# Side-chain swaps in a minibinder against PTS sugar transporter subunit IIA

The target is PTS sugar transporter subunit IIA from Erysipelotrichales.

Target sequence: MFSLFSKETVLYAPVNGKIIRIEDVPDQVFASKMMGEGVGFVNDGNEIYAPCDAKVIMVPSSKHAIGLKTKKGIELLIHIGLDTVNLNGEGFQVHVKENDSVKRGQLLISYDKHLMEKKKINLITPLVITNSSEYIIEKLVEESQIGINDKVLIVK

Starting binder sequence: MKEEIKELIKEVKELIEEVKKADKEEFKKYKEVFKDKFGMSIDKEIMIMALKNFVRKLKKILESL

Predicted structure:
Amino acid sequence: MFSLFSKETVLYAPVNGKIIRIEDVPDQVFASKMMGEGVGFVNDGNEIYAPCDAKVIMVPSSKHAIGLKTKKGIELLIHIGLDTVNLNGEGFQVHVKENDSVKRGQLLISYDKHLMEKKKINLITPLVITNSSEYIIEKLVEESQIGINDKVLIVK
Amino acid sequence: MKEEIKELIKEVKELIEEVKKADKEEFKKYKEVFKDKFGMSIDKEIMIMALKNFVRKLKKILESL
Repeated sequence: MFSLFSKETVLYAPVNGKIIRIEDVPDQVFASKMMGEGVGFVNDGNEIYAPCDAKVIMVPSSKHAIGLKTKKGIELLIHIGLDTVNLNGEGFQVHVKENDSVKRGQLLISYDKHLMEKKKINLITPLVITNSSEYIIEKLVEESQIGINDKVLIVK
Repeated sequence: MKEEIKELIKEVKELIEEVKKADKEEFKKYKEVFKDKFGMSIDKEIMIMALKNFVRKLKKILESL
């Protein structure tokens, strides 16, 4: 009954892998929450999936990240690896375009994990709510293995 | 103190517009300053998101005064 009237939005894991605290991401921009509240991921695979139904609002030319906005106005950033802007798009394939509507669990980006490992790229992948100061963020899981059908955050 | 925060909000909003308008060479300067200060290379669109978040945080502080 209460959930039928709730304004809350559920975010699912965008990867199959491990969830970590945002504070444990080895990059001060994310760990200090400069980009907003969130979590980090260690991806066991090479694919990034939509954590919720949303509109694609940003795909940088370097293809290393994706910005999403929900119908309720929640703004998300998924950033693949650390310092990956310097690859200038090498090894990334984006399967969606800006202004596309996406469904939870839809493939967004894939990447050449072998190339990234050869270049010794840190592939830790933050998911942050860039307007998180406008919401209450509830973290549903602590450091654990998760898959793309696992709920990880509630945004209220 | 409220006036100082209001002025900072204005200055950051102006910086957001300057970054939006920057061409590739102009943005390279912002990117290098950011990397020197924070140790991370940043894309233009992501820098704009970070600056917008900073404005949101400043507005929250202003509301608390």

All structures and effects on binding described here are computed predictions, not laboratory measurements.

## Mutant 1

Putting glutamate in place of the binder's Asp43, asparagine in place of Met49 and methionine in place of Arg56 is computed to be unfavorable. In the starting design, Asp43 rests against target Pro60 and His64, Met49 covers target Leu77 and Thr130, and Arg56 forms salt bridges with target Glu75 and Glu134. The mutant cannot be placed reliably, so its contacts are unknown, though losing a nonpolar side chain at 49 and a charge at 56 could both matter. The starting design remains the reference, the best so far, on which each mutant is built.

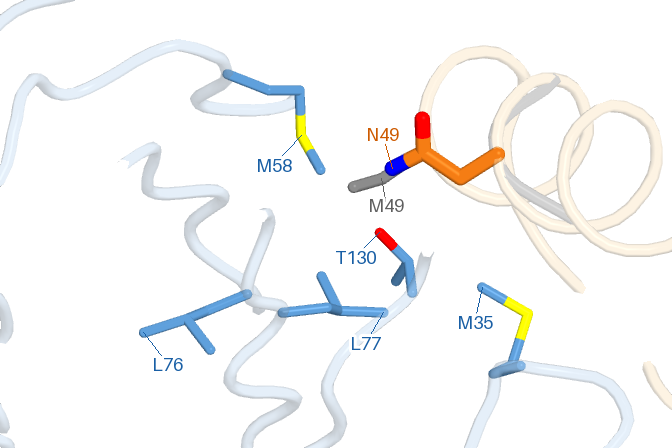
Asparagine (orange) in place of Met49 (gray), overlaid on the reference pose, with target Met35, Leu77 and Thr130 (blue). Here and below, any dashes link polar atoms that lie close in one sampled model; the text goes by what most predictions agree on, which may be fewer bonds.

## Mutant 2

Valine in place of Phe34, glutamine in place of Ile46 and leucine in place of Met49 are together computed to be strongly unfavorable. In the reference, Phe34 lies against target Val29 and Met34, Ile46 against target Met35 and Leu77, and Met49 against target Leu77 and Thr130. No dependable complex emerges for the mutant. A polar amide at 46 probably suits those greasy neighbors poorly, but the swaps cannot be judged separately. None is kept.

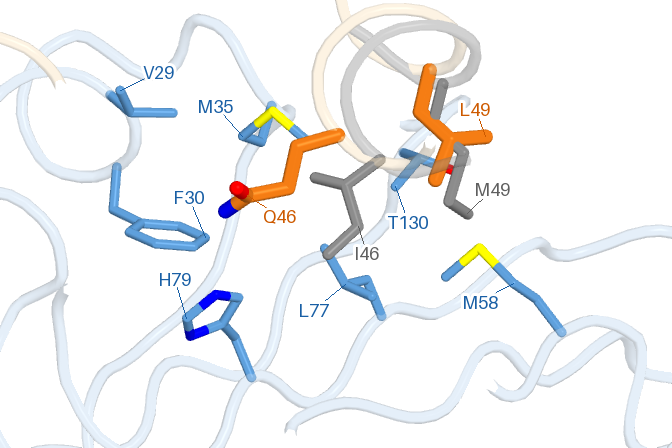
Glutamine in place of Ile46 and leucine in place of Met49, with target Met35, Leu77 and Thr130.

## Mutant 3

Glutamine in place of Asn53, on the binder's third helix, is computed to be about neutral. Asparagine hydrogen-bonds to the backbone of target Met34, whereas the longer glutamine leans on target Thr130. One contact may compensate for the other, and the reference keeps Asn53.

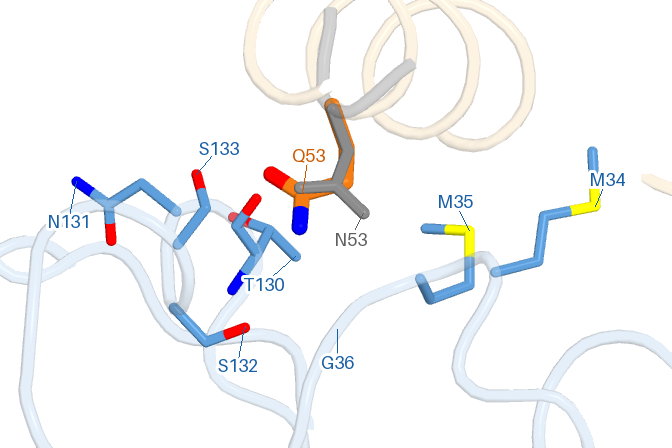
Glutamine in place of Asn53, with target Met34, Gly36 and Thr130.

## Mutant 4

With glutamine in place of Asp43, tryptophan in place of Glu45 and tyrosine in place of Asn53, the result is computed to be strongly unfavorable. The original residues meet target Pro60 and His64, target Met58, and the backbone of target Met34, respectively. The bulky rings may be hard to accommodate, but the mutant's position is too uncertain to tell. The reference stands.

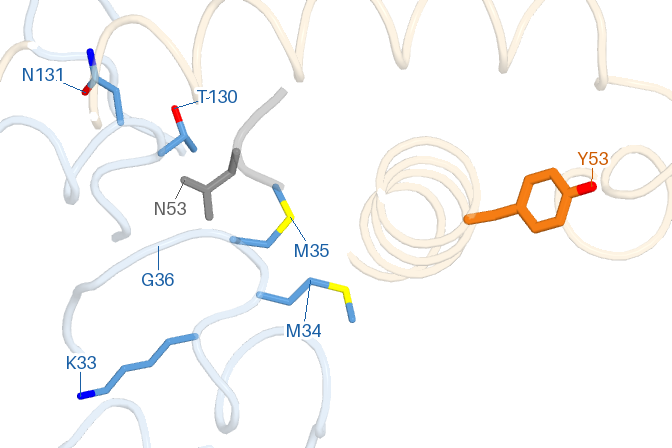
Tyrosine in place of Asn53, overlaid on the reference pose, with target Met34, Met35 and Thr130.

## Mutant 5

Methionine in place of Ala50, on the third helix, is computed to be favorable. Alanine reaches only target Met35, while methionine contacts both Met34 and Met35. Its long, flexible side chain probably covers this hydrophobic patch more fully. Elsewhere, binder Lys60 gains a hydrogen bond to the backbone of target Ser133, while binder Phe34 and Asp43 lose their packing against target Met34 and Pro60, respectively. This mutant becomes the reference.

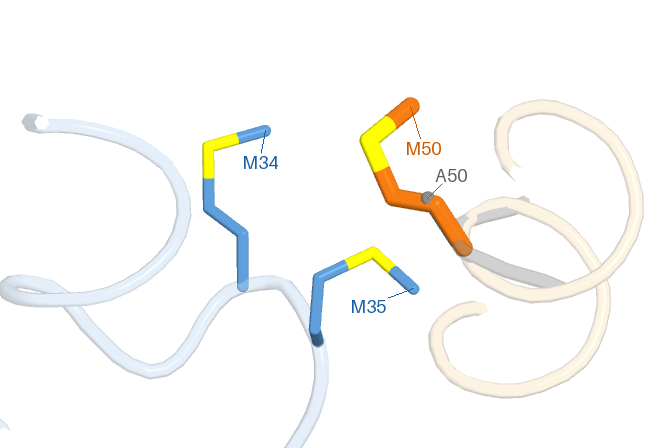
Methionine in place of Ala50, with target Met34 and Met35.

## Mutant 6

The combination of leucine in place of Phe38, glutamine in place of Asn53 and glutamate in place of Lys57 is computed to be strongly unfavorable. In the reference, Phe38 covers target Val29 and Met34, while Asn53 and Lys57 hydrogen-bond to the target backbone at Met34 and Lys33. The mutant has no trustworthy placement. Glutamine alone at 53 is neutral in mutant 3, which casts suspicion on the other swaps, although the background now differs. All three are dropped.

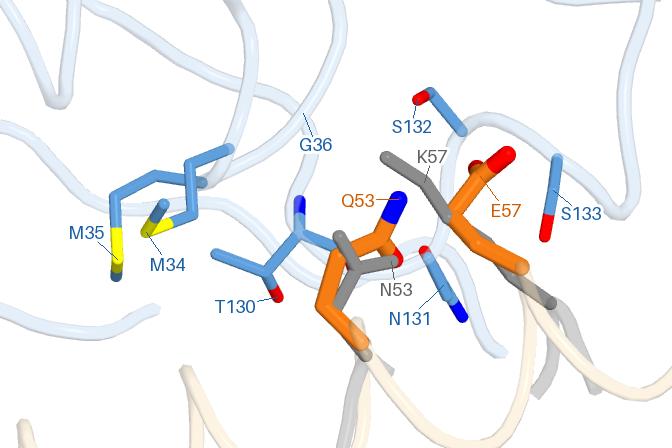
Glutamine in place of Asn53 and glutamate in place of Lys57, with target Met34, Thr130 and Ser133.

## Mutant 7

Leucine in place of Lys37, alanine in place of Asp43 and leucine in place of Lys57 are jointly computed to be favorable. Position 37 only grazes target Gln28, before and after. Asp43's packing against target His64 gives way to faint contacts, and Leu57 merely brushes target Ser133, losing lysine's hydrogen bond to the backbone of target Lys33. Binder Glu45 gains contact with target Pro60, while binder Met40 leaves target Phe30.

These contacts do not readily explain the gain, and no single swap can take the credit. All three enter the new reference.

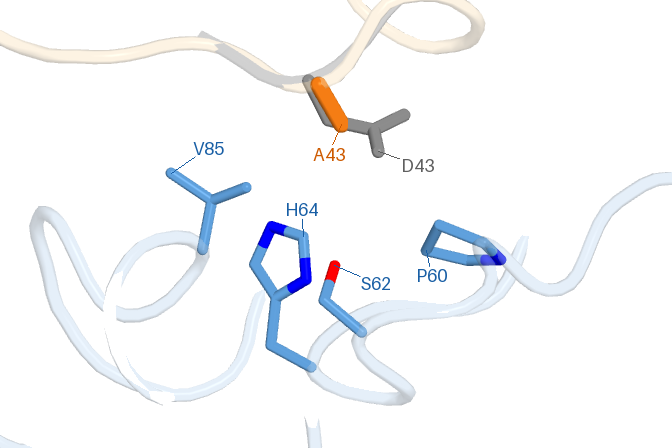
Alanine in place of Asp43, with target Pro60, Ser62, His64 and Val85.

## Mutant 8

Glutamate in place of Met50 is computed to be strongly unfavorable. Methionine nestles against target Met34 and Met35, whereas the mutant finds no convincing fit. The likely reason is that a carboxylate would have to shed water against nonpolar side chains that offer no compensating charge. Met50 stays.

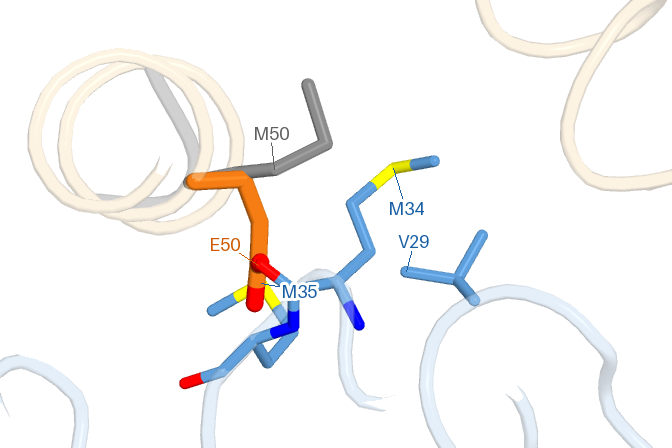
Glutamate in place of Met50, overlaid on the reference pose, with target Val29, Met34 and Met35.

## Mutant 9

On the third helix, methionine in place of Glu45 is computed to be strongly unfavorable. Glutamate lies against target Met58 and Pro60; methionine keeps only Met58, and a backbone hydrogen bond between binder Phe38 and target Gln28 disappears. These modest losses explain the large effect only partly. Nonpolar neighbors evidently do not guarantee that a nonpolar swap will help, and Glu45 is retained.

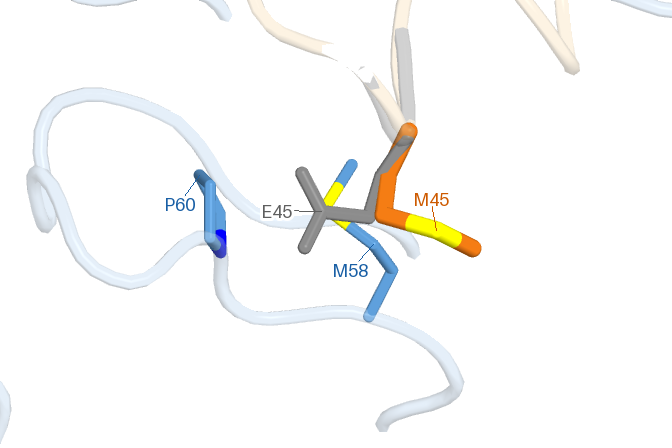
Methionine in place of Glu45, with target Met58 and Pro60.

## Mutant 10

Introducing lysine in place of Met40, aspartate in place of Glu45 and arginine in place of Met49 is computed to be unfavorable. Lys40 adds a salt bridge to target Asp27 but loses target Val29, and the shorter Asp45 no longer reaches target Pro60. Arg49 exchanges packing against target Leu77 and Thr130 for a salt bridge with target Glu75. Binder Ile46 gains target His64, but binder Phe38 and Ser41 lose backbone hydrogen bonds to target Gln28 and Asp83. The new charge pairs apparently do not repay these losses, so the reference is unchanged.

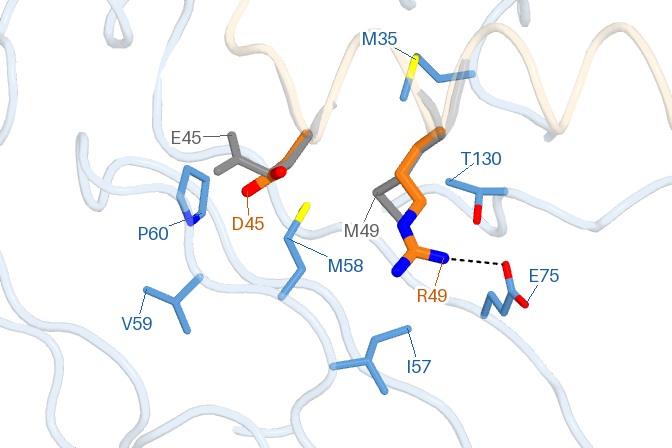
Arginine in place of Met49 and aspartate in place of Glu45, with target Met58, Pro60, Glu75 and Thr130.

## Mutant 11

Histidine in place of Phe38, on the second helix, is computed to make little difference. It keeps the contacts with target Val29 and Met34 but loses both packing and a backbone hydrogen bond with target Gln28. A flat ring may be enough for this surface. The reference keeps phenylalanine.

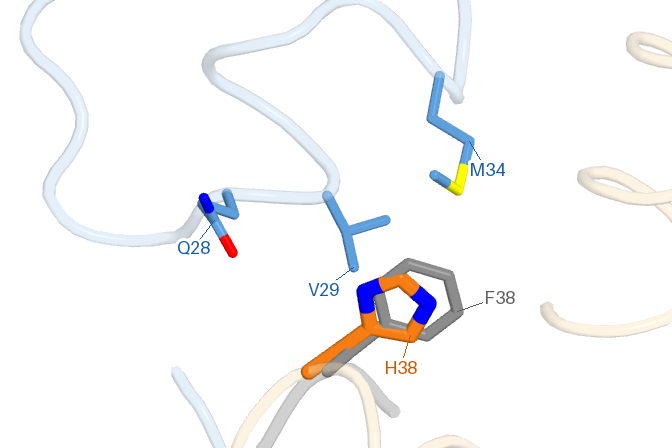
Histidine in place of Phe38, with target Gln28, Val29 and Met34.

## Mutant 12

Phenylalanine in place of Glu45 is computed to be strongly unfavorable. Glutamate's contacts with target Met58 and Pro60 cannot be compared with new ones, because the modelled complex is unreliable. Together with mutant 9, this suggests that the site prefers a polar or charged tip to a wholly hydrophobic side chain. The swap is discarded.

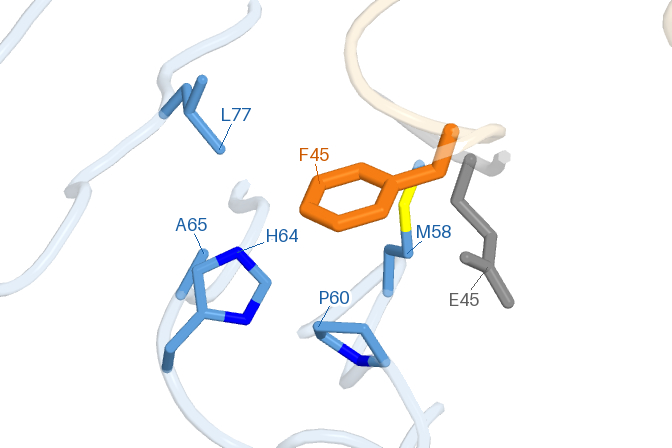
Phenylalanine in place of Glu45, with target Met58, Pro60 and His64.

## Mutant 13

Isoleucine in place of Phe54, on the third helix, is computed to be favorable. Phenylalanine makes no consistent contact with the target, whereas isoleucine settles against target Met34. The compact, branched side chain may fit this patch better than the ring. Binder Met40 loses target Val29, and binder Lys60 loses its hydrogen bond to target Ser133, yet this mutant becomes the reference.

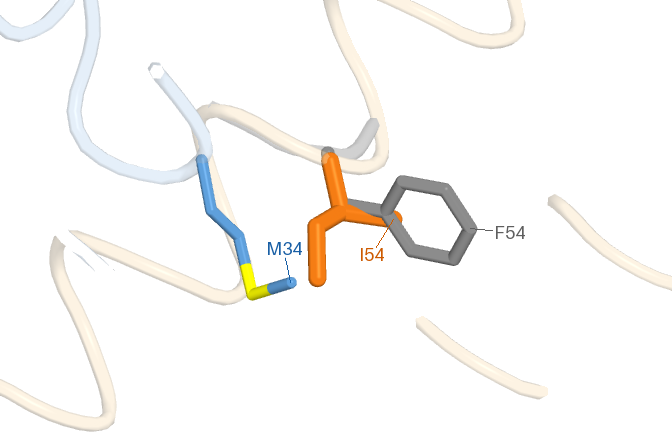
Isoleucine in place of Phe54, with target Met34.

## Mutant 14

In the loop before the third helix, serine in place of Ala43 is computed to be unfavorable. Both residues only skim target Pro60, His64 and Val85, and serine loses a faint contact with target Ser62. The contacts offer little explanation, though a hydroxyl without a partner could carry a cost. Ala43 stays.

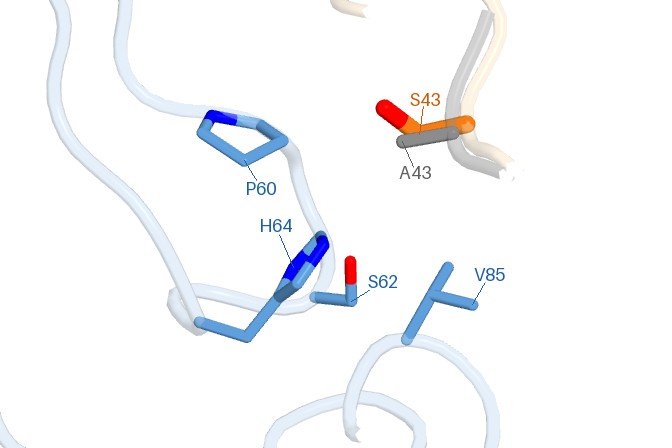
Serine in place of Ala43, with target Pro60, Ser62, His64 and Val85.

## Mutant 15

A mutant with glutamate in place of Lys28, leucine in place of Phe38 and lysine in place of Ile42 is computed to be strongly unfavorable. In the reference, Lys28 has no lasting target contact, Phe38 covers target Gln28, Val29 and Met34, and Ile42 lightly touches target Val85. The mutant's arrangement is unresolved. It shares Leu38 with mutant 6, hinting that the ring matters, but that swap is never tested alone. Nothing is carried forward.

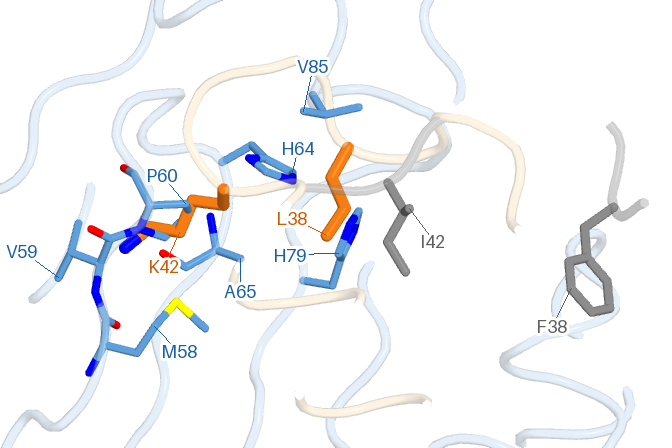
Leucine in place of Phe38 and lysine in place of Ile42, overlaid on the reference pose, with target His64, His79 and Val85.

## Mutant 16

Glutamine in place of Arg56 is computed to be unfavorable. Arginine pairs with target Glu75 and Glu134, hydrogen-bonds to the backbone of target Thr130 and rests on target Asn131. Glutamine, shorter and uncharged, only grazes target Ser133 and Glu134. Binder Met40 and Lys60 regain their contacts with target Val29 and Ser133, but this apparently cannot replace arginine's network. Arg56 is kept.

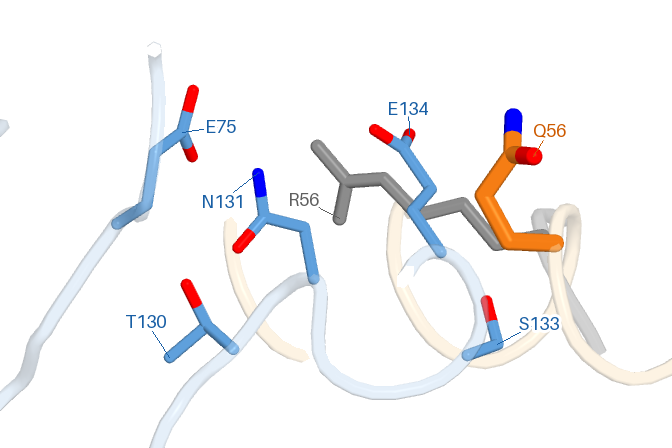
Glutamine in place of Arg56, with target Glu75, Thr130, Asn131 and Glu134.

## What this target wants from a binder

The best design is mutant 13, computed to be far more favorable than the start, with a moderately confident predicted interface. It carries Leu37, Ala43, Met50, Ile54 and Leu57.

Final binder sequence: MKEEIKELIKEVKELIEEVKKADKEEFKKYKEVFKDLFGMSIAKEIMIMMLKNIVRLLKKILESL

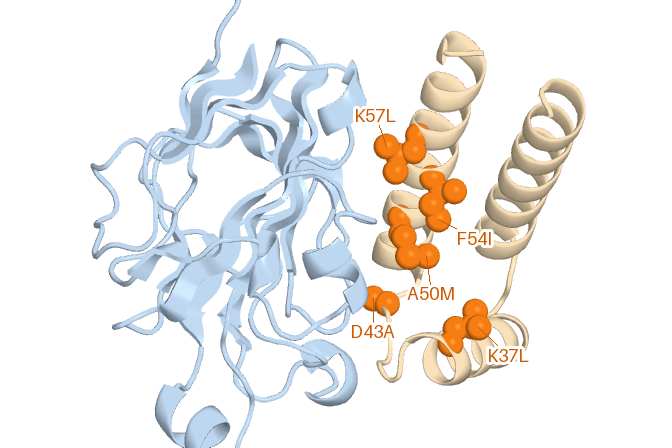
The final complex, with the target pale blue, the binder pale orange and side chains that differ from the start as orange spheres.

The predictions favor hydrophobic coverage of target Met34 and Met35, with the clearest support for binder Met50 and Ile54. Binder Ile46 and Met49 extend this surface over target Leu77, and Phe34 covers target Val29, although these positions are only changed in combinations. At binder position 38, either phenylalanine or histidine supplies a suitable ring.

Around this patch, the predictions favor arginine at binder position 56, facing target Glu75 and Glu134, and glutamate at 45, beside target Met58 and Pro60. Alanine is preferred to serine at 43, while 53 accepts asparagine or glutamine. Binder Ser41, never swapped, hydrogen-bonds to target Asp83 through the backbone and also to target Asn86.

The predictions argue against a negative charge at binder position 50, large hydrophobic side chains at 45 and giving up arginine at 56. They also suggest caution in trading existing packing for new salt bridges.